Side chain choices in a minibinder against a Streptomyces anti-sigma factor antagonist

The binder covered a surface of helices and loops on an anti-sigma factor antagonist from Streptomyces. Nonpolar side chains ran through this site, with acidic residues in the loops on one side and arginines in a helix on the other. All structures and binding outcomes described here were predicted by computer, and none was measured.

Target sequence: MPSARSEAYGNAYAYVVDGFTVIELHGEIDLVTAARAGPLLDAALTCPAPRVIVDLRPTAFFDCSALTLLCRSRRRALENDGRFALVCARPWHLRILRTAGLSTLLHPQATVEAVLGGGLLHPGA

Starting binder, 64 residues: MSAIDVNALLIYSFGQRRLGRRLSDEIIREARAYLRSLELDDPEAIAEEAEEYYRRIVAARRAR

The predicted pose of the binder on its target:
């Protein structure tokens, strides 16, 4: 169990570990549930040099609103001189990202631990 | 399969589950045609336009 406190907004849960805010998206991610995750993402992304991990391991299904959520979150983090990482391990989800042409942008990692252990690279590296 | 194809499929999959109705191959075909008409090759831009198109489908096809 993580040592940091958890917060929840609809199907999104946030906790902090090693200075990263991890946002877990649970269940089905669609237009409605992606919007409900907004306050947690905004809180994590509006500080200077944000460090954000979006974790899709508890995600069952997602639609195109999830793809835009991920891309916008990455862009916001980088614009504020921060870090963004994606945790995604399900083969079907990885296939969606690859086919959409987003794997090279989002660089999905298998676990939060892999991200924390130095799996984050600056863009272009 | 292309970024346009997978985004159209994501629209189709949601319609089957959330609206309680099967979406037809016609809806997939229309989504593909729309996204192709924009002549985008940026994956982020394609995803954004697919989401906007999806919002229109949901609004137009909401059942009572």
């Amino acid at each position: 169990m993580p040592s940091a406190r958890s917060e929840a907004y609809g199907n999104a849960y946030a906790y902090v570990v090693d200075g990263f805010t991890v946002i877990e998206l649970h269940g089905e991610i669609d237009l409605v549930t992606a919007a409900r995750a907004g306050p947690l993402l905004d809180a994590a992304l509006t500080c200077p040099a944000p460090r954000v991990i979006v974790d899709l391991r508890p995600t069952a299904f997602f639609d195109c609103s999830a793809l835009t959520l991920l891309c916008r979150s990455r862009r916001r983090a980088l614009e504020n001189d921060g870090r963004f990482a994606l945790v995604c391990a399900r083969p079907w989800h990885l296939r969606i990202l690859r086919t959409a042409g987003l794997s090279t942008l989002l660089h999905p990692q298998a676990t939060v631990e892999a991200v924390l252990g130095g799996g984050l690279l600056h863009p272009g590296a | 399969m292309s970024a346009i194809d997978v985004n159209a499929l994501l629209i189709y999959s949601f319609g089957q589950r959330r609206l309680g109705r099967r979406l037809s191959d016609e809806i997939i075909r229309e989504a593909r045609a729309y996204l192709r008409s924009l002549e985008l090759d940026d994956p982020e831009a394609i995803a954004e336009e697919a989401e906007e198109y999806y919002r229109r489908i949901v609004a137009a096809r909401r059942a009572r």

In the starting model, the binder's first helix laid Val6, Leu10 and Phe14 along the target, while its Arg17 and Arg18 paired with target Glu28 and Asp30. Its third helix offered Glu44, Glu48 and Glu51 to target Arg72 and Arg75. Each trial was made on the running best and compared with it.

Trial 1, Ser2Gly + Ala3Ile + Leu10Ile + Ala47Lys, greatly underperformed the starting design in silico and was dropped. The model could not place the variant with confidence. Binder Leu10 had nestled against target Asp63, Cys64, Leu67 and Ile96, where an isoleucine, branched close to the backbone, may have fitted poorly. Lys47 also brought a long, charged chain to where alanine had grazed target Leu67 and Thr68. No single replacement could be blamed.

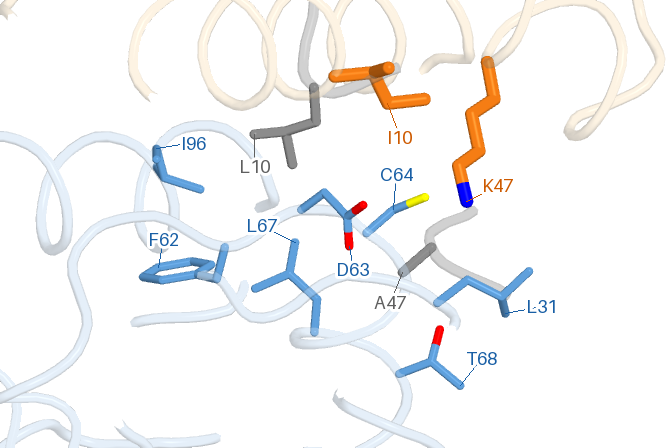
Leu10Ile and Ala47Lys near target Cys64, Leu67, Thr68 and Ile96, with old side chains gray, new ones orange and target residues blue. Each close-up shows one of several predicted models, with close polar atoms joined by dashes; some don't hold up in repeat predictions, and the text doesn't count them.

Trial 2, Tyr54Gln, was predicted to improve binding greatly and became the running best. In the third helix, the tyrosine had rested on target Leu31 and Cys64. Glutamine kept the Cys64 contact and added packing and a hydrogen bond with target Asp63. Elsewhere, binder Asn7, Phe14 and Ala47 gained contacts with target Cys64, Val32 and Leu67, respectively. A slimmer, flexible amide probably satisfied the aspartate while letting both helices settle against the target.

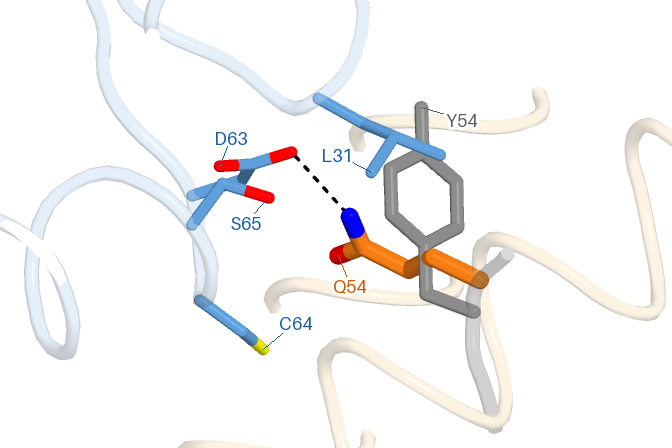
Tyr54Gln beside target Leu31, Asp63, Cys64 and Ser65.

Trial 3, Ala3Pro + Leu9Tyr + Glu39Gly + Glu51Asp, outperformed the running best in silico, and all four replacements were carried forward. Pro3 still touched target Ala100 but lacked alanine's backbone hydrogen bond to Thr99. Tyr9, like the leucine, lay against target Trp92, and loop position 39 had no lasting contact either way. The shorter Asp51 retained its packing and its hydrogen bond to target Ser65, but gave up a hydrogen bond to Thr68 and a salt bridge to Arg72.

Nearby, binder Ala47 traded packing on target Leu67 for a backbone hydrogen bond to Thr68, binder Gln54 shifted its packing from Asp63 to Leu31, and binder Glu48 drew away from Thr68. This mixture of gains and losses did not reveal which replacement helped.

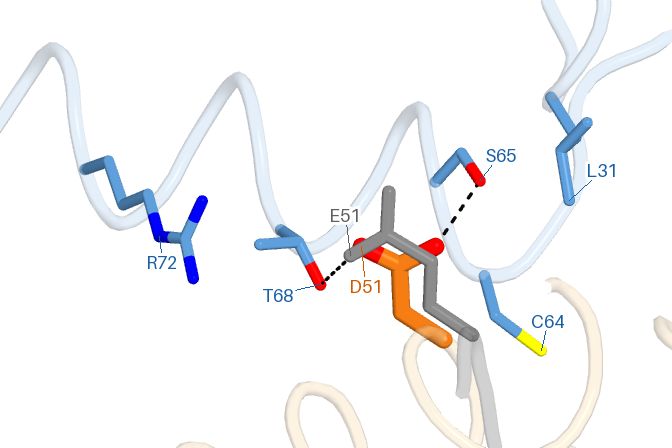
Glu51Asp with target Cys64, Ser65, Thr68 and Arg72.

In trial 4, Ala47Ile left predicted binding about the same, so alanine stayed. The isoleucine reached target Leu67, Thr68 and Leu102, and binder Gln54 gained a hydrogen bond to target Ser65. However, the backbone bond to Thr68 disappeared, and binder Leu10 and Pro43 lost hold of Leu67 and Leu102, respectively. The larger side chain seemed mostly to take over its neighbors' contacts.

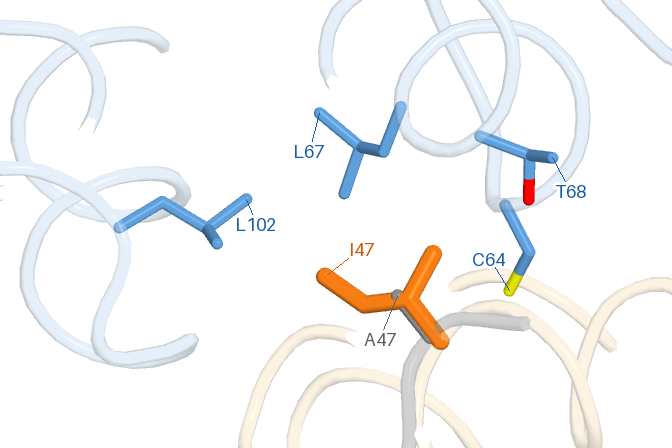
Ala47Ile among target Cys64, Leu67, Thr68 and Leu102.

With Pro3Ala + Asn7His + Ile11Gly + Gln54Tyr in trial 5, predicted binding was much weaker, and no reliable complex emerged. Binder Asn7 and Ile11 had both touched target Cys64. Glycine removed a side chain there and may have loosened the first helix, while tyrosine took away the amide that bonded to target Asp63. That reversal agreed with trial 2, although it was not isolated here.

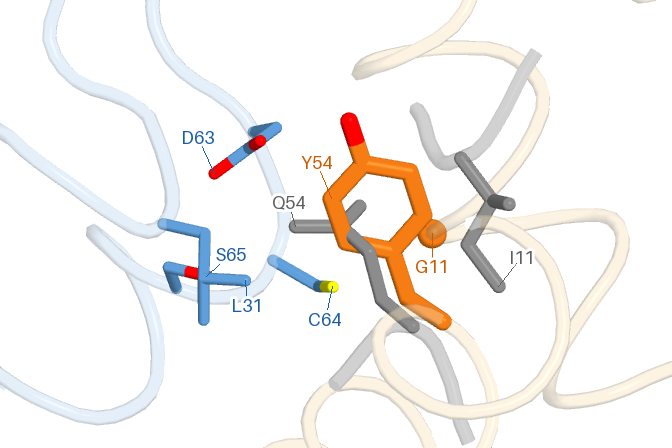
Gln54Tyr and Ile11Gly near target Leu31, Asp63, Cys64 and Ser65.

Trial 6, Ser13Lys, was predicted to impair binding severely. The small serine in the first helix had sat against target Phe61, and the variant had no dependable binding position. Lysine may have been too long for the space, or its charge unwelcome so near binder Arg17.

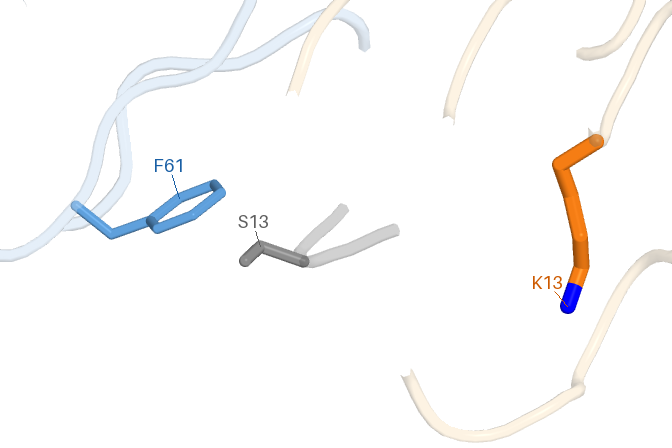
Ser13Lys beside target Phe61, with the variant laid onto the earlier design's pose.

Gly20Glu, in trial 7, underperformed by a wide margin in silico and left the binder's placement uncertain. Contacts did not explain this, since the glycine made no steady ones. It lay in the loop after the first helix, and because glycine adopts backbone angles that other residues find costly, the replacement may have disturbed the binder's own fold.

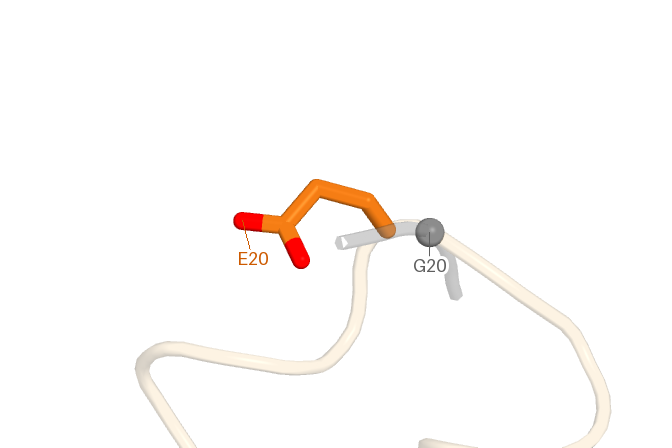
Gly20Glu laid onto the earlier design's pose, with no target residue close enough to draw.

Trial 8, Arg21Leu, made little difference to predicted binding and was not kept. Neither side chain at this second-helix position stayed in touch with the target, which probably explained why exchanging a charge for a hydrocarbon mattered so little.

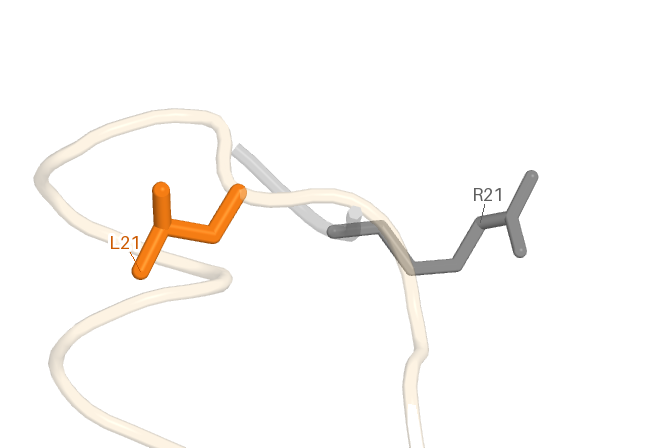
Arg21Leu, with no target residue close enough to draw.

For trial 9, Met1Gln + Leu10Asn + Arg17Leu + Glu48Asp, predicted binding was far weaker, with no trustworthy arrangement of the two chains. Asn10 put a polar group where leucine had covered target Leu67 and Ile96, and Leu17 could not form the salt bridge to target Glu28. Both were plausible causes, though neither was tested alone. Binder Met1 had touched only target Thr99, and Glu48 had hardly reached the target.

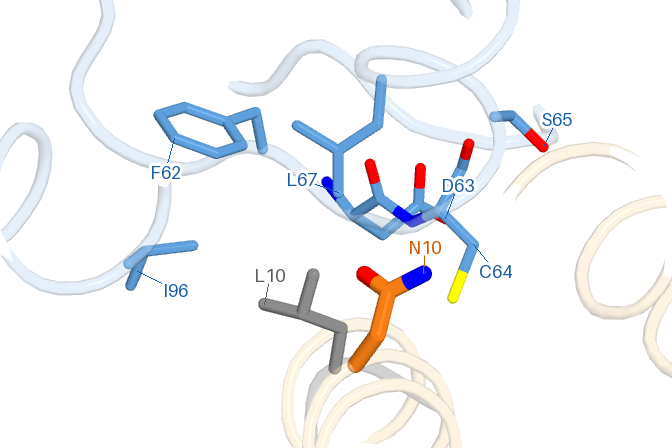
Leu10Asn near target Asp63, Cys64, Leu67 and Ile96, laid onto the earlier design's pose.

Trial 10, Pro3Ala + Asn7Ile + Phe14Arg + Gln54Tyr, was predicted to impair binding sharply. The model found no convincing complex. Binder Phe14 had spread across target Asp30, Leu31, Val32 and Asp63. Arginine might look suited to the two aspartates, but it would replace the ring's broad nonpolar face poorly. The simultaneous loss of Gln54, and the changes at positions 3 and 7, left the cause open.

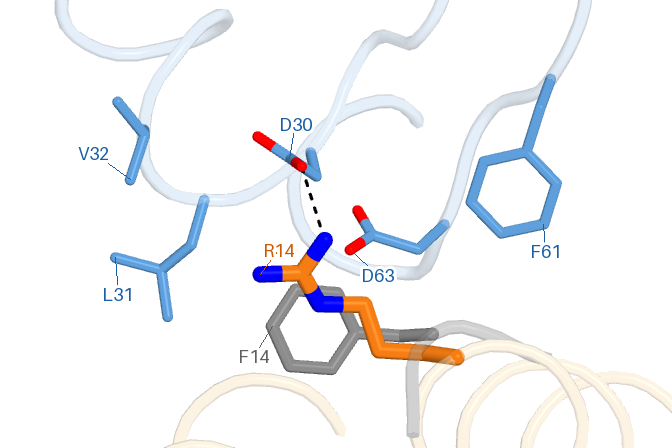
Phe14Arg with target Asp30, Leu31, Val32, Phe61 and Asp63.

In trial 11, Pro3Tyr + Leu10Tyr + Gln54Phe + Arg55Tyr underperformed heavily in silico and could not be positioned reliably. Four aromatic rings entered the interface together. Tyr10 may have crowded the space by target Leu67 and Ile96, and Phe54 could not donate glutamine's hydrogen bond to Asp63. The other two rings replaced side chains that had rested on target Ala100 and Leu31.

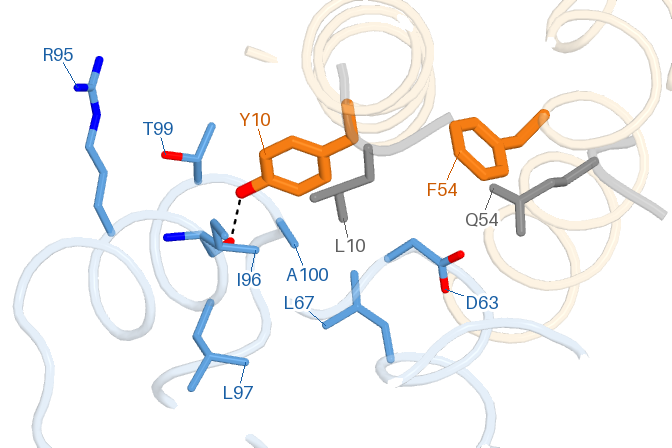
Leu10Tyr and Gln54Phe with target residues including Asp63, Leu67 and Ile96.

Predicted binding was weaker with Arg17Glu, the replacement in trial 12. Glutamate still leaned on target Phe61, but the salt bridge to target Glu28 became a close approach of two negative charges. Binder Val6 and Arg18 also lost their packing on target Ile96 and Val32, respectively, suggesting that repulsion had unsettled the first helix.

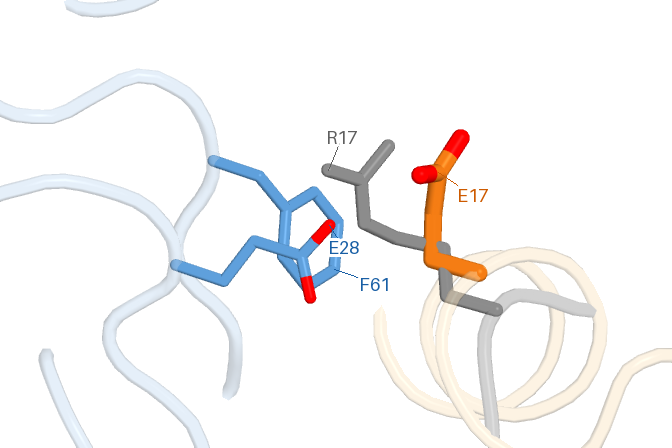
Arg17Glu beside target Glu28 and Phe61.

Trial 13, Pro3Ile, performed about as well as the running best in silico, and proline was retained. Both side chains touched target Ala100. Binder Asn7 lost its contact with target Cys64, and Ala47 its backbone bond to Thr68, without evident cost. This tolerance suggested that Ile3 alone had not caused the outcome of trial 1.

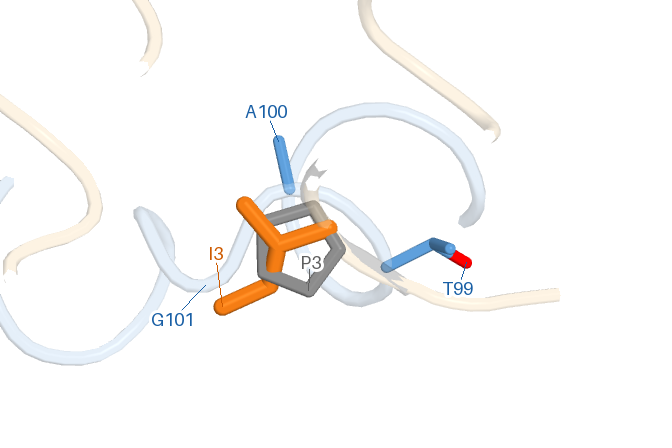
Pro3Ile near target Thr99, Ala100 and Gly101.

Trial 14, Pro3Ala + Tyr9Phe + Glu44Gln + Glu48Arg, gave much weaker predicted binding and no settled complex. The first two replacements were modest, at contacts with target Ala100 and Trp92. Gln44 removed the charge that had paired with target Arg75, while Arg48 placed a positive charge near both Arg72 and Arg75. A charge mismatch was the likeliest explanation, though it was not isolated.

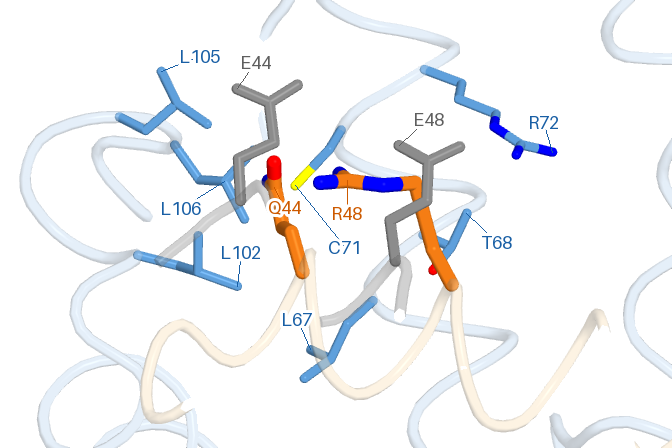
Glu44Gln and Glu48Arg near target Thr68, Cys71, Arg72 and Leu105, laid onto the earlier design's pose.

Phe14His + Glu44Ile + Glu48Asp + Arg55Asn, in trial 15, was predicted to impair binding greatly. The smaller, more polar His14 only brushed the target and no longer covered its Leu31 and Val32. Ile44 kept the packing on target Cys71 and Leu105 but lost the salt bridge to Arg75, and Asn55 still touched Leu31. Binder Arg18 let go of target Glu28 and Val32, and Asn7 of Cys64. A new salt bridge from Asp48 to target Arg72 apparently could not offset these losses.

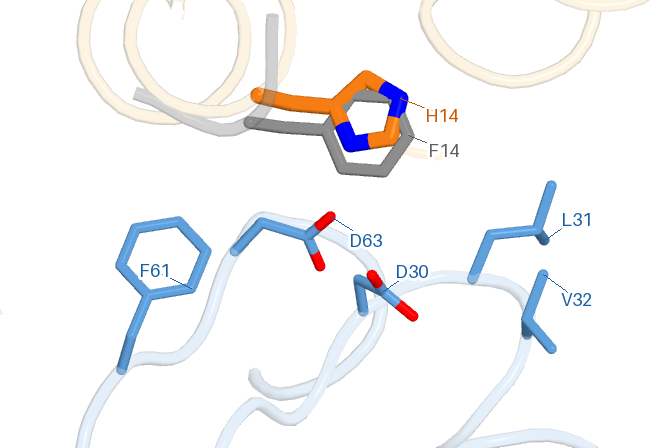
Phe14His with target Asp30, Leu31, Val32, Phe61 and Asp63.

Trial 16, Leu10Glu, drastically underperformed in silico, leaving the model unable to seat the binder reliably. In the leucine's place, a carboxylate would be buried against target Leu67 and Ile96, close to negatively charged Asp63. Both loss of water and repulsion probably counted against it. This single replacement supported what the combined trials had only suggested about Leu10.

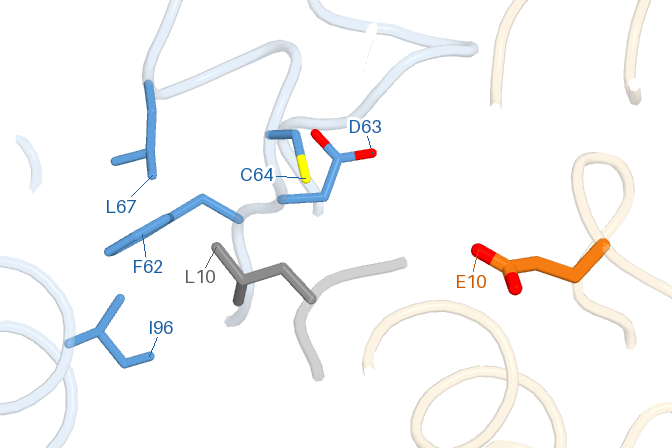
Leu10Glu near target Asp63, Cys64, Leu67 and Ile96, laid onto the earlier design's pose.

The overall best was the design from trial 3, carrying Ala3Pro + Leu9Tyr + Glu39Gly + Glu51Asp + Tyr54Gln. Its interface was modelled with confidence, and its predicted binding was far stronger than that of the starting design.

Final binder: MSPIDVNAYLIYSFGQRRLGRRLSDEIIREARAYLRSLGLDDPEAIAEEADEYQRRIVAARRAR

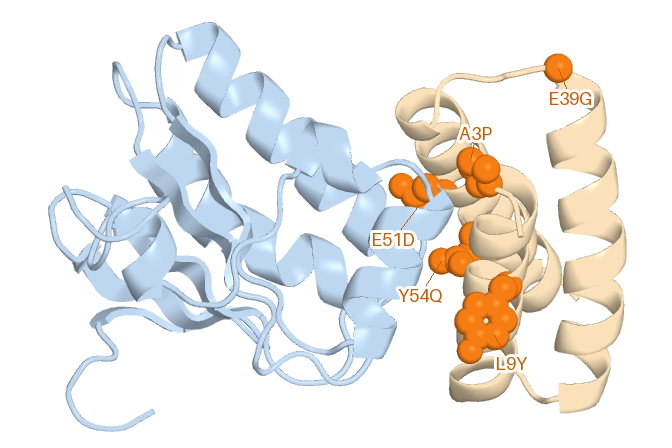
The final complex, with the target pale blue, the binder pale orange and side chains that differ from the start as orange spheres.

Against this target, the predictions favored a nonpolar core on the binder's first helix, with leucine at 10 against target Leu67 and Ile96 and, on less direct evidence, phenylalanine at 14 over Leu31 and Val32. In the third helix, they clearly preferred glutamine to tyrosine at 54, beside target Asp63. They favored matching charges around the rim: arginine at 17 for target Glu28 and, more tentatively, glutamate at 44 for Arg75. Small serine at 13 and glycine at 20 were worth keeping, whereas positions 3, 21 and 47 tolerated the nonpolar alternatives tried singly. The predictions argued against an acid at 10, 17 or 20, a lysine at 13, and several bulky rings added to the interface at once.